The surface this binder covers is a stretch of beta strand with its neighboring loops and a little helix, offering hydrophobic side chains, charged groups and exposed backbone. It belongs to the allosteric domain protein of a bacterial aspartate carbamoyltransferase regulatory chain, and the binder is a nanobody. All structures and binding changes here come from computation, with nothing measured at the bench.

Target: MKIDGIENGIVLDHIKAGKSMLVYKYLGLDSVKSPVALIQNCHSQKMGQKDIVKIAENIDLDLNVLGYIGPGITVNYIQDGKRVNKATLSLPDTLKNVLHCKNPRCITSTEQELPHIFKRIQGQKRQYRCIYCDTIAKNDDFE

Starting nanobody: QVQLQESGGGLVQAGGSLRLSCAASGNISNINWMGWYRQAPGKEREFVAAIYSYVGPGYADSVKGRFTISRDNAKNTVYLQMNSLKPEDTAVYYCASGSVRYWGQGTQVTVSS

Here is the predicted structure of the unmutated complex.
């Protein structure tokens, strides 16, 4: 299968195979009016298989969300058919409205207007605690 | 809506320097990149430089090493320092932001030999 390159926009590369739809969901790409392509199960020398997302628009992209979803993901900024920059992702220290607290005793269970805010546990990869009740997040989407 | 205002264009001799400014105003809280494009007479608009909040600057090959983009977040202003200017750099320079939906009115840069 052959997919055309983009002239201006963003290429998300090295997505764990099978996770491109989840990346699409978390980044809110359904609101993008320009073409968006999801390419699943591509060959990767580094990973064996990978997914790729191509966005034919220079959107404002939230790299904190993306860094949580997949720290191994590379972000390639394309202008006039050439890569002009590349992002190195890291796990964000704070997540706002990315994870949702499931503790029924948390204030967020009754106060629907409060943002769900989680902070990274020091020294731990992908473990976050709710700032209101200290419940550790459970997110099975990336298991 | 975002408004972009360019300034700093003008006439300069080859080998000289100019500094362009682009001030952003309006609903700017979610802007993660700002940049510059240029259009010479009879040519298509082309990318020059952009600064991305998470990763910093990126440049077109034709200006790399001569132009420097920078951002003053307190003033919501992006600067393009243009050094070692060539007659080929003569163009209208446009500031851009967001999903390339926000453009300034442009500022003329003319480089004489």
């Amino acid at each position: 299968m052959k997919i055309d390159g983009i002239e201006n926009g963003i290429v998300l590369d090295h997505i764990k195979a099978g996770k491109s739809m989840l990346v699409y969901k978390y980044l809110g790409l359904d609101s993008v009016k320009s073409p968006v392509a999801l390419i699943q199960n591509c060959h990767s020398q580094k990973m064996g298989q990978k997914d790729i997302v191509k966005i034919a628009e220079n959107i404002d992209l939230d790299l904190n969300v993306l860094g949580y979803i997949g720290p191994g993901i590379t972000v390639n900024y394309i202008q006039d058919g050439k890569r002009v920059n590349k992002a190195t992702l890291s796990l964000p220290d704070t997540l706002k409205n990315v994870l949702h607290c499931k503790n029924p005793r948390c204030i967020t269970s009754t106060e629907q207007e409060l943002p769900h805010i989680f902070k990274r546990i020091q020294g731990q990869k992908r473990q976050y605690r709710c700032i209101y009740c200290d419940t550790i997040a459970k997110n099975d989407d990336f298991e | 809506q975002v408004q972009l205002q360019e300034s700093g264009g003008g006439l300069v001799q080859a080998g000289g320097s100019l500094r362009l400014s682009c001030a952003a105003s309006g609903n700017i809280s979610n802007i993660n990149w700002m940049g510059w494009y240029r259009q010479a007479p009879g040519k298509e608009r082309e990318f020059v430089a952009a600064i991305y909040s998470y990763v910093g600057p990126g440049y077109a090959d034709s200006v790399k090493g001569r132009f420097t983009i920078s951002r003053d977040n307190a003033k919501n202003t992006v600067y393009l320092q243009m050094n070692s200017l060539k007659p080929e750099d003569t163009a209208v320079y446009y500031c851009a932001s967001g999903s390339v939906r926000y453009w300034g009115q442009g500022t003329q840069v003319t480089v004489s030999s």

Residues are numbered sequentially along each chain, not by an antibody scheme. Each round makes one or more swaps in the template, the best design so far, and is judged against it.

Binder W33, in CDR1, rests on target N58 and hydrogen-bonds to its backbone, while S99, in CDR3, touches and hydrogen-bonds to target E57. Should we expect W33L+S99N to boost binding? No, a steep decline is predicted, and the binder has no reliable placement. Leucine cannot supply the indole's hydrogen bond, and asparagine is bulkier than serine, so either could be responsible.

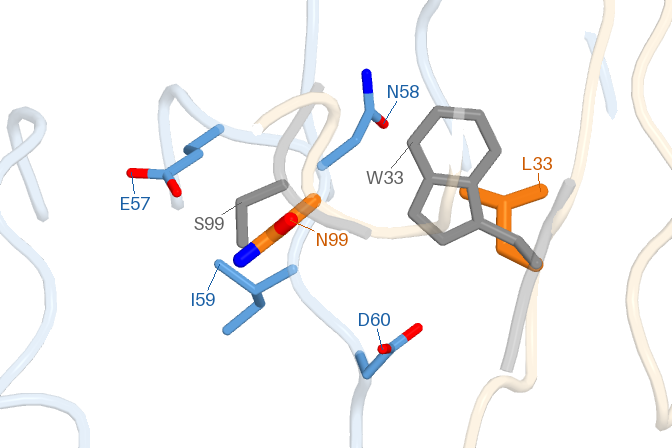
W33L+S99N beside target E57, N58, I59 and D60, with old side chains gray, new ones orange and target residues blue. These views use one predicted model apiece and draw its polar contacts as dashes; the text follows the consensus of the predictions, so the two can differ.

Binder G56, in CDR2, makes a backbone hydrogen bond to target N85, and W33 still lies against N58. Would you rate W33A+G56T positive, negative or null for affinity? Strongly negative, most likely, with no convincing complex. Alanine removes the ring, and threonine restricts a backbone that glycine leaves flexible. This round cannot separate the two effects.

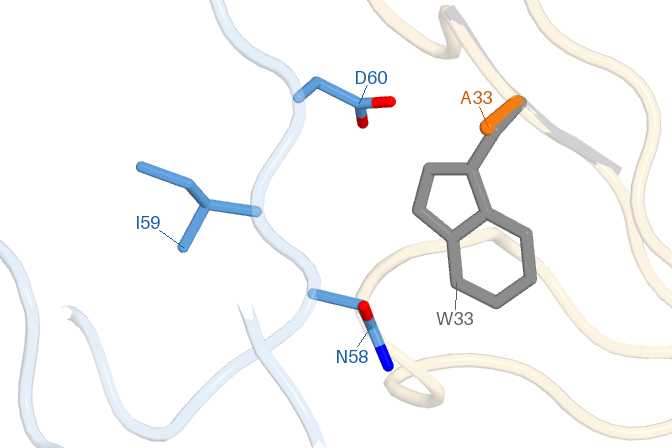
W33A near target N58, I59 and D60, overlaid on the template's pose.

Binder Y52, also in CDR2, lies against target Y77, V84 and N85 and hydrogen-bonds to Q79. Does the nanobody bind better with Y52I? No, far worse in the prediction, which finds no settled pose. Isoleucine is hydrophobic, but it is probably too short to span this patch, and it has no hydroxyl.

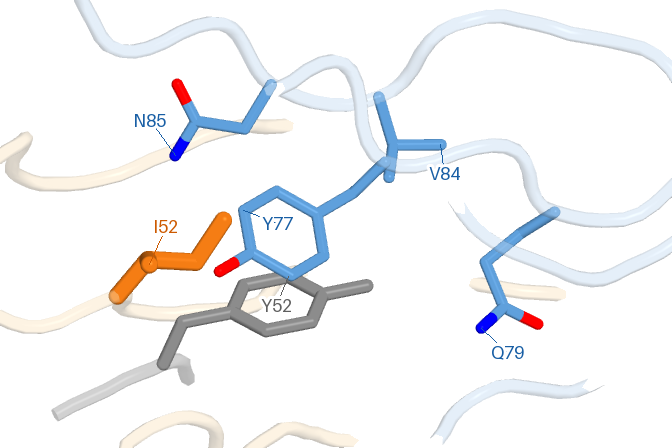
Y52I among target Y77, Q79, V84 and N85.

How would binding shift if that same tyrosine, with its contacts along the strand, took on Y52D? It would likely weaken greatly, and the docking becomes uncertain. Aspartate probably leaves a gap and puts a charge against Y77 and V84, where shedding its water is costly.

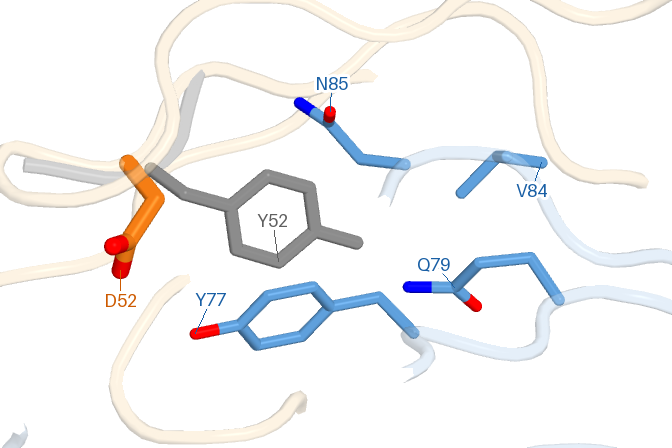
Y52D overlaid on the template's pose, with target Y77, Q79, V84 and N85.

Binder N30, in CDR1, only grazes target D60, and S99 holds its hydrogen bond to E57. How is binding affected by N30F+S99D? Very negatively, by prediction, with no trustworthy arrangement of the chains. Aspartate may be repelled by E57, though the bulky phenylalanine could also be at fault.

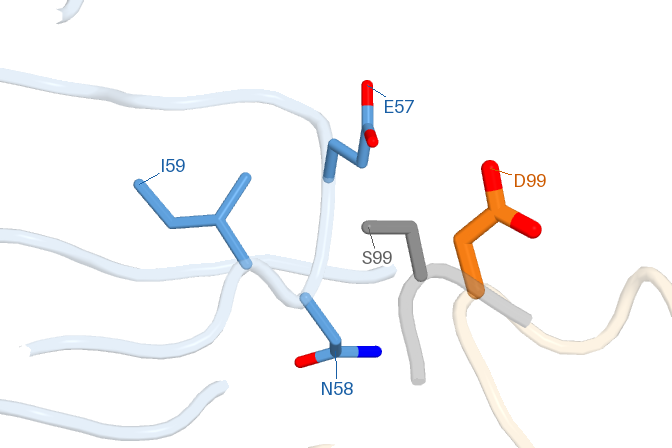
S99D near target E57, N58 and I59.

Binder V55, in CDR2, nestles against target Y77, N85 and A87, while W33 covers N58. Should we expect a boost from W33E+V55A? No, expect a large drop, with no dependable pose. Glutamate brings a negative charge near the acidic E57 and D60, and alanine trims a hydrophobic contact. Either could matter.

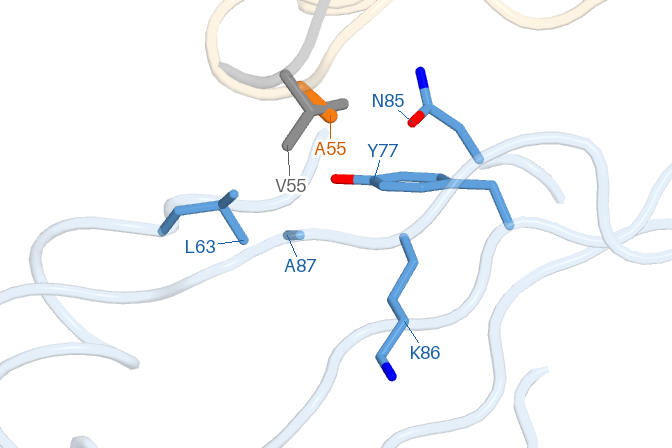
V55A overlaid on the template's pose, near target Y77, N85 and A87.

Binder M34, in CDR1, has no consistent contact with the target. Is M34V positive, negative or null? Positive, most likely, and this design becomes the template. Valine makes no lasting contact either, and S99 stops packing against E57, so the contacts do not explain the gain. This position usually faces a nanobody's core, and valine may subtly adjust the loop from within.

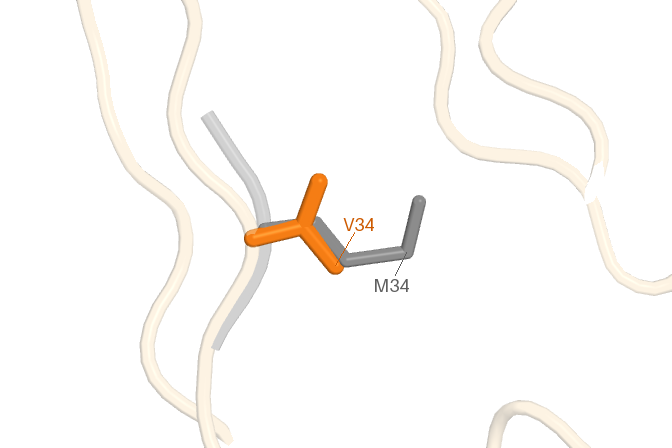
M34V, with no target residue close enough to be drawn.

In the new template, Y52 still meets target Y77, V84 and N85 and bonds to Q79. Does the binder do better with Y52H? No, it is predicted to bind much worse, without a clear placement. Histidine keeps an aromatic ring, but a smaller, more polar one that probably covers too little of the patch.

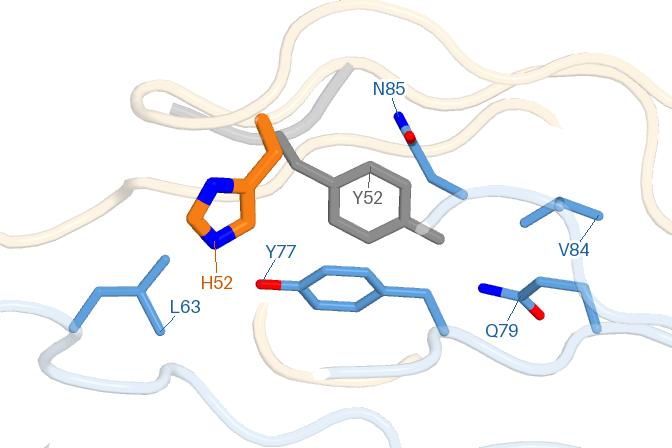
Y52H overlaid on the template's pose, among target Y77, Q79, V84 and N85.

Binder V55 now sits against target N85 and A87. How would binding shift with V55M? It would probably weaken sharply, and no firm pose emerges. Methionine is also hydrophobic, so shape is the likelier issue: a long, flexible chain may fit poorly where compact valine sits.

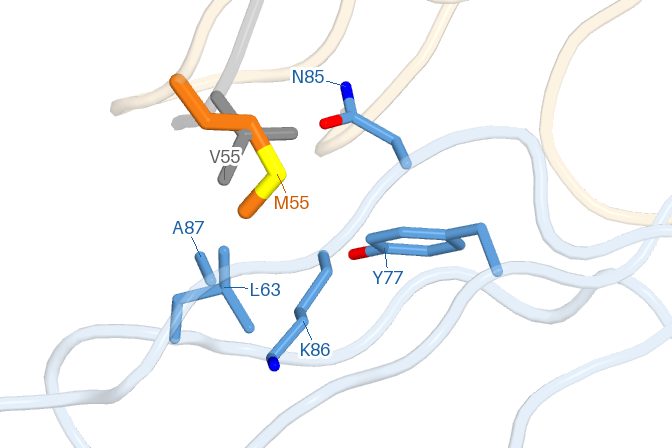
V55M near target Y77, N85 and A87.

Binder Y59, in CDR2, just brushes target V84. How is binding affected by Y59I? Negatively, and by a wide computed margin. Isoleucine keeps no regular contact, and binder P57 loses its backbone hydrogen bond to target N85. The tyrosine may help hold CDR2 in position despite touching so little of the target.

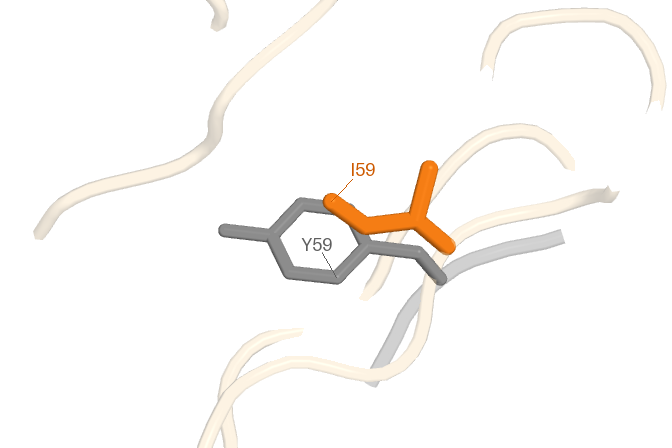
Y59I, with no target residue within drawing range.

Back at binder Y52, the ring lies on target Y77, V84 and N85, with a hydrogen bond to Q79. Should we expect Y52W to boost binding? Yes, a boost is likely, and the swap joins M34V in the template. Tryptophan keeps the packing but gives up the bond to Q79. Binder Y37 now packs against Q79, while binder N32 loses a backbone hydrogen bond to target D60. Broad aromatic coverage seems to matter more here than the hydroxyl.

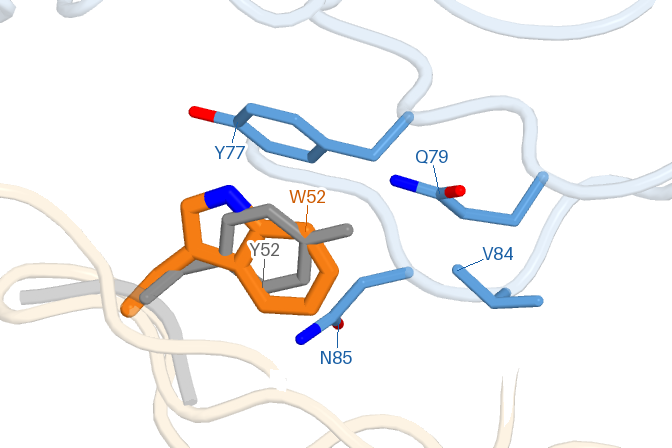
Y52W among target Y77, Q79, V84 and N85.

Binder P57, in CDR2, hydrogen-bonds through its backbone to target N85. Would you call P57W positive, negative or null? Heavily negative, most likely, with the binder's position left in doubt. Any residue has a backbone carbonyl, but proline's rigidity may keep this one aimed at N85, and tryptophan's bulk may also intrude.

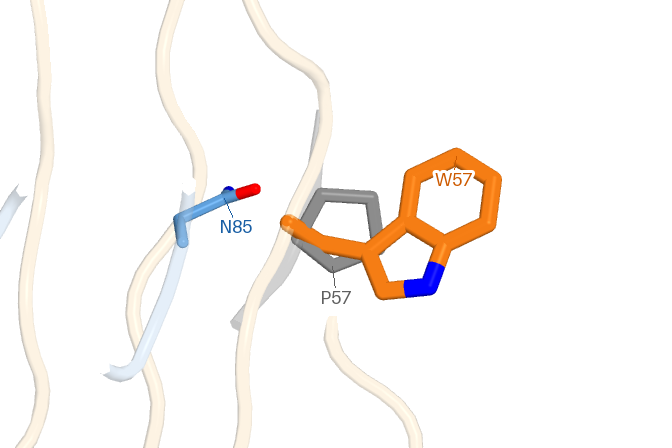
P57W overlaid on the template's pose, beside target N85.

Binder W52 covers target Y77, V84 and N85. Is binding better with W52R? No, the prediction is far worse, and no credible complex forms. Arginine has the reach, but a flexible, charged chain probably cannot replace a wide ring on this uncharged patch.

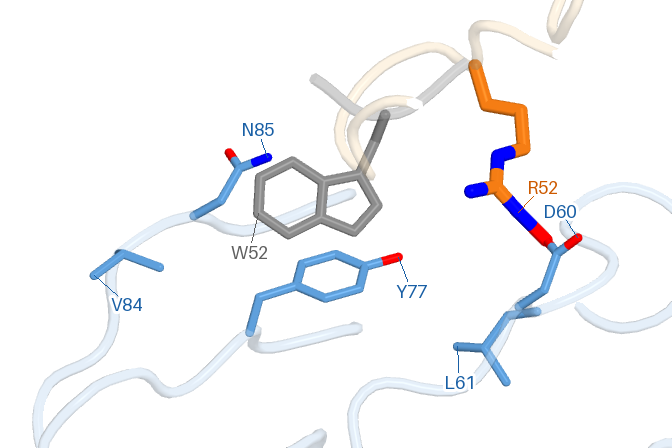
W52R near target D60, Y77, V84 and N85.

Binder Y54, in CDR2, leans on L63 in the target's helix. How would binding shift with Y54L? It would probably hardly move, so the template keeps its tyrosine. Leucine also rests on L63, while binder V55 loses contact with target N85. This spot apparently needs no aromatic ring.

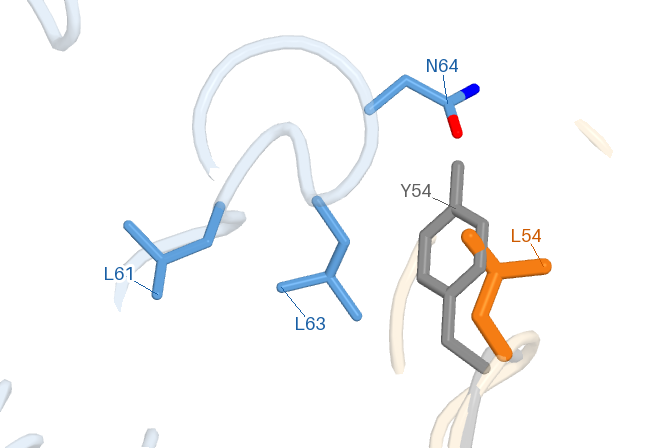
Y54L beside target L61, L63 and N64.

Binder G58, in CDR2, only skims target V84 and N85. How is binding affected by G58H? Very negatively, according to the prediction, which cannot place the binder with confidence. The light contact may reflect a lack of room, with any added ring pushing CDR2 away from the strand.

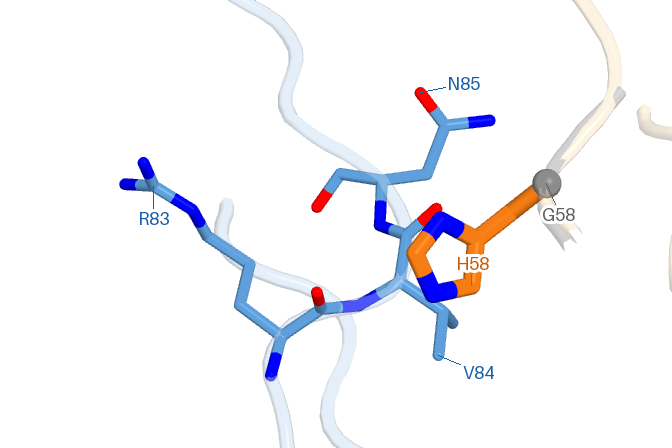
G58H overlaid on the template's pose, near target R83, V84 and N85.

Should we expect a boost from W52Q, which replaces the binder's indole on target Y77, V84 and N85? No, expect a severe decline, with no well-defined pose. Glutamine can hydrogen-bond, but like the other unsuccessful residues here it lacks a large aromatic face, which is probably what this patch needs.

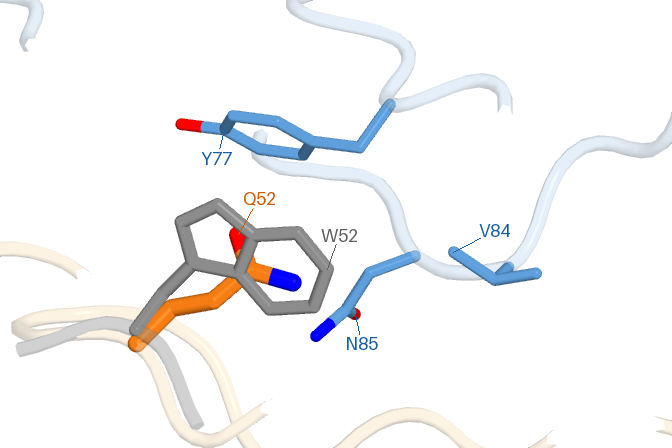
W52Q overlaid on the template's pose, with target Y77, V84 and N85.

Binder N30 now has no persistent target contact, and Y54 rests on target L63. Is N30R+Y54Q positive, negative or null? Positive, most likely, and both swaps enter the template. Arginine finds no steady partner, glutamine keeps the contact with L63, and binder V55 trades target N85 for Y77. Arginine might be attracted to the acidic loop from a distance, or glutamine might let CDR2 settle differently, but neither swap is tested alone.

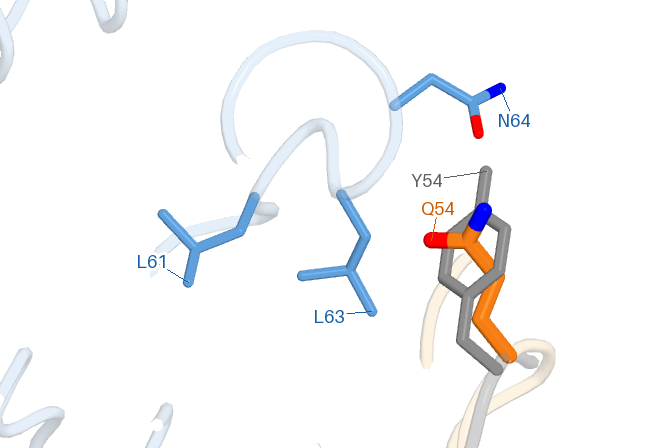
Y54Q beside target L61, L63 and N64.

The best design overall carries N30R+M34V+Y52W+Y54Q. It is predicted to bind far better than the starting nanobody, although its modelled interface is only moderately confident.

Final nanobody: QVQLQESGGGLVQAGGSLRLSCAASGNISRINWVGWYRQAPGKEREFVAAIWSQVGPGYADSVKGRFTISRDNAKNTVYLQMNSLKPEDTAVYYCASGSVRYWGQGTQVTVSS

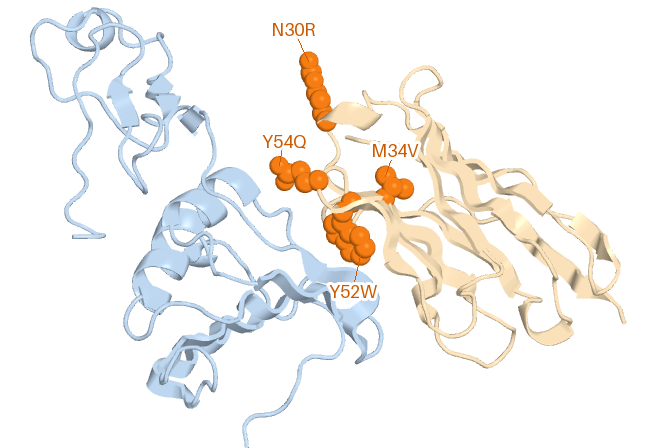
The final complex, with the target pale blue, the binder pale orange and side chains that differ from the start shown as orange spheres.

What does this target want from a binder? Above all, the predictions favor a large aromatic at binder position 52, against target Y77 and N85, with tryptophan ahead of tyrosine. Smaller, aliphatic or charged replacements fare badly. They also favor keeping CDR2 close to the strand, with compact V55 on target Y77 and A87, the backbones of G56 and P57 bonded to target N85, glycine at 58 and tyrosine at 59. Added bulk at 55, 57 or 58 is best avoided. Position 54 is more forgiving, since tyrosine, leucine and glutamine all reach target L63.

Away from the interface, valine is favored over methionine at binder position 34. Binder N32 and W33 cover target D60 and N58, and keeping W33 is prudent, though it is only ever replaced alongside another swap. In the framework, Y37 hydrogen-bonds to target Q79, F47 packs against Q79 and V84 and bonds through its backbone to D80, and D61 forms a salt bridge with target K82. These framework contacts appear in both the starting and final models, but no round tests them.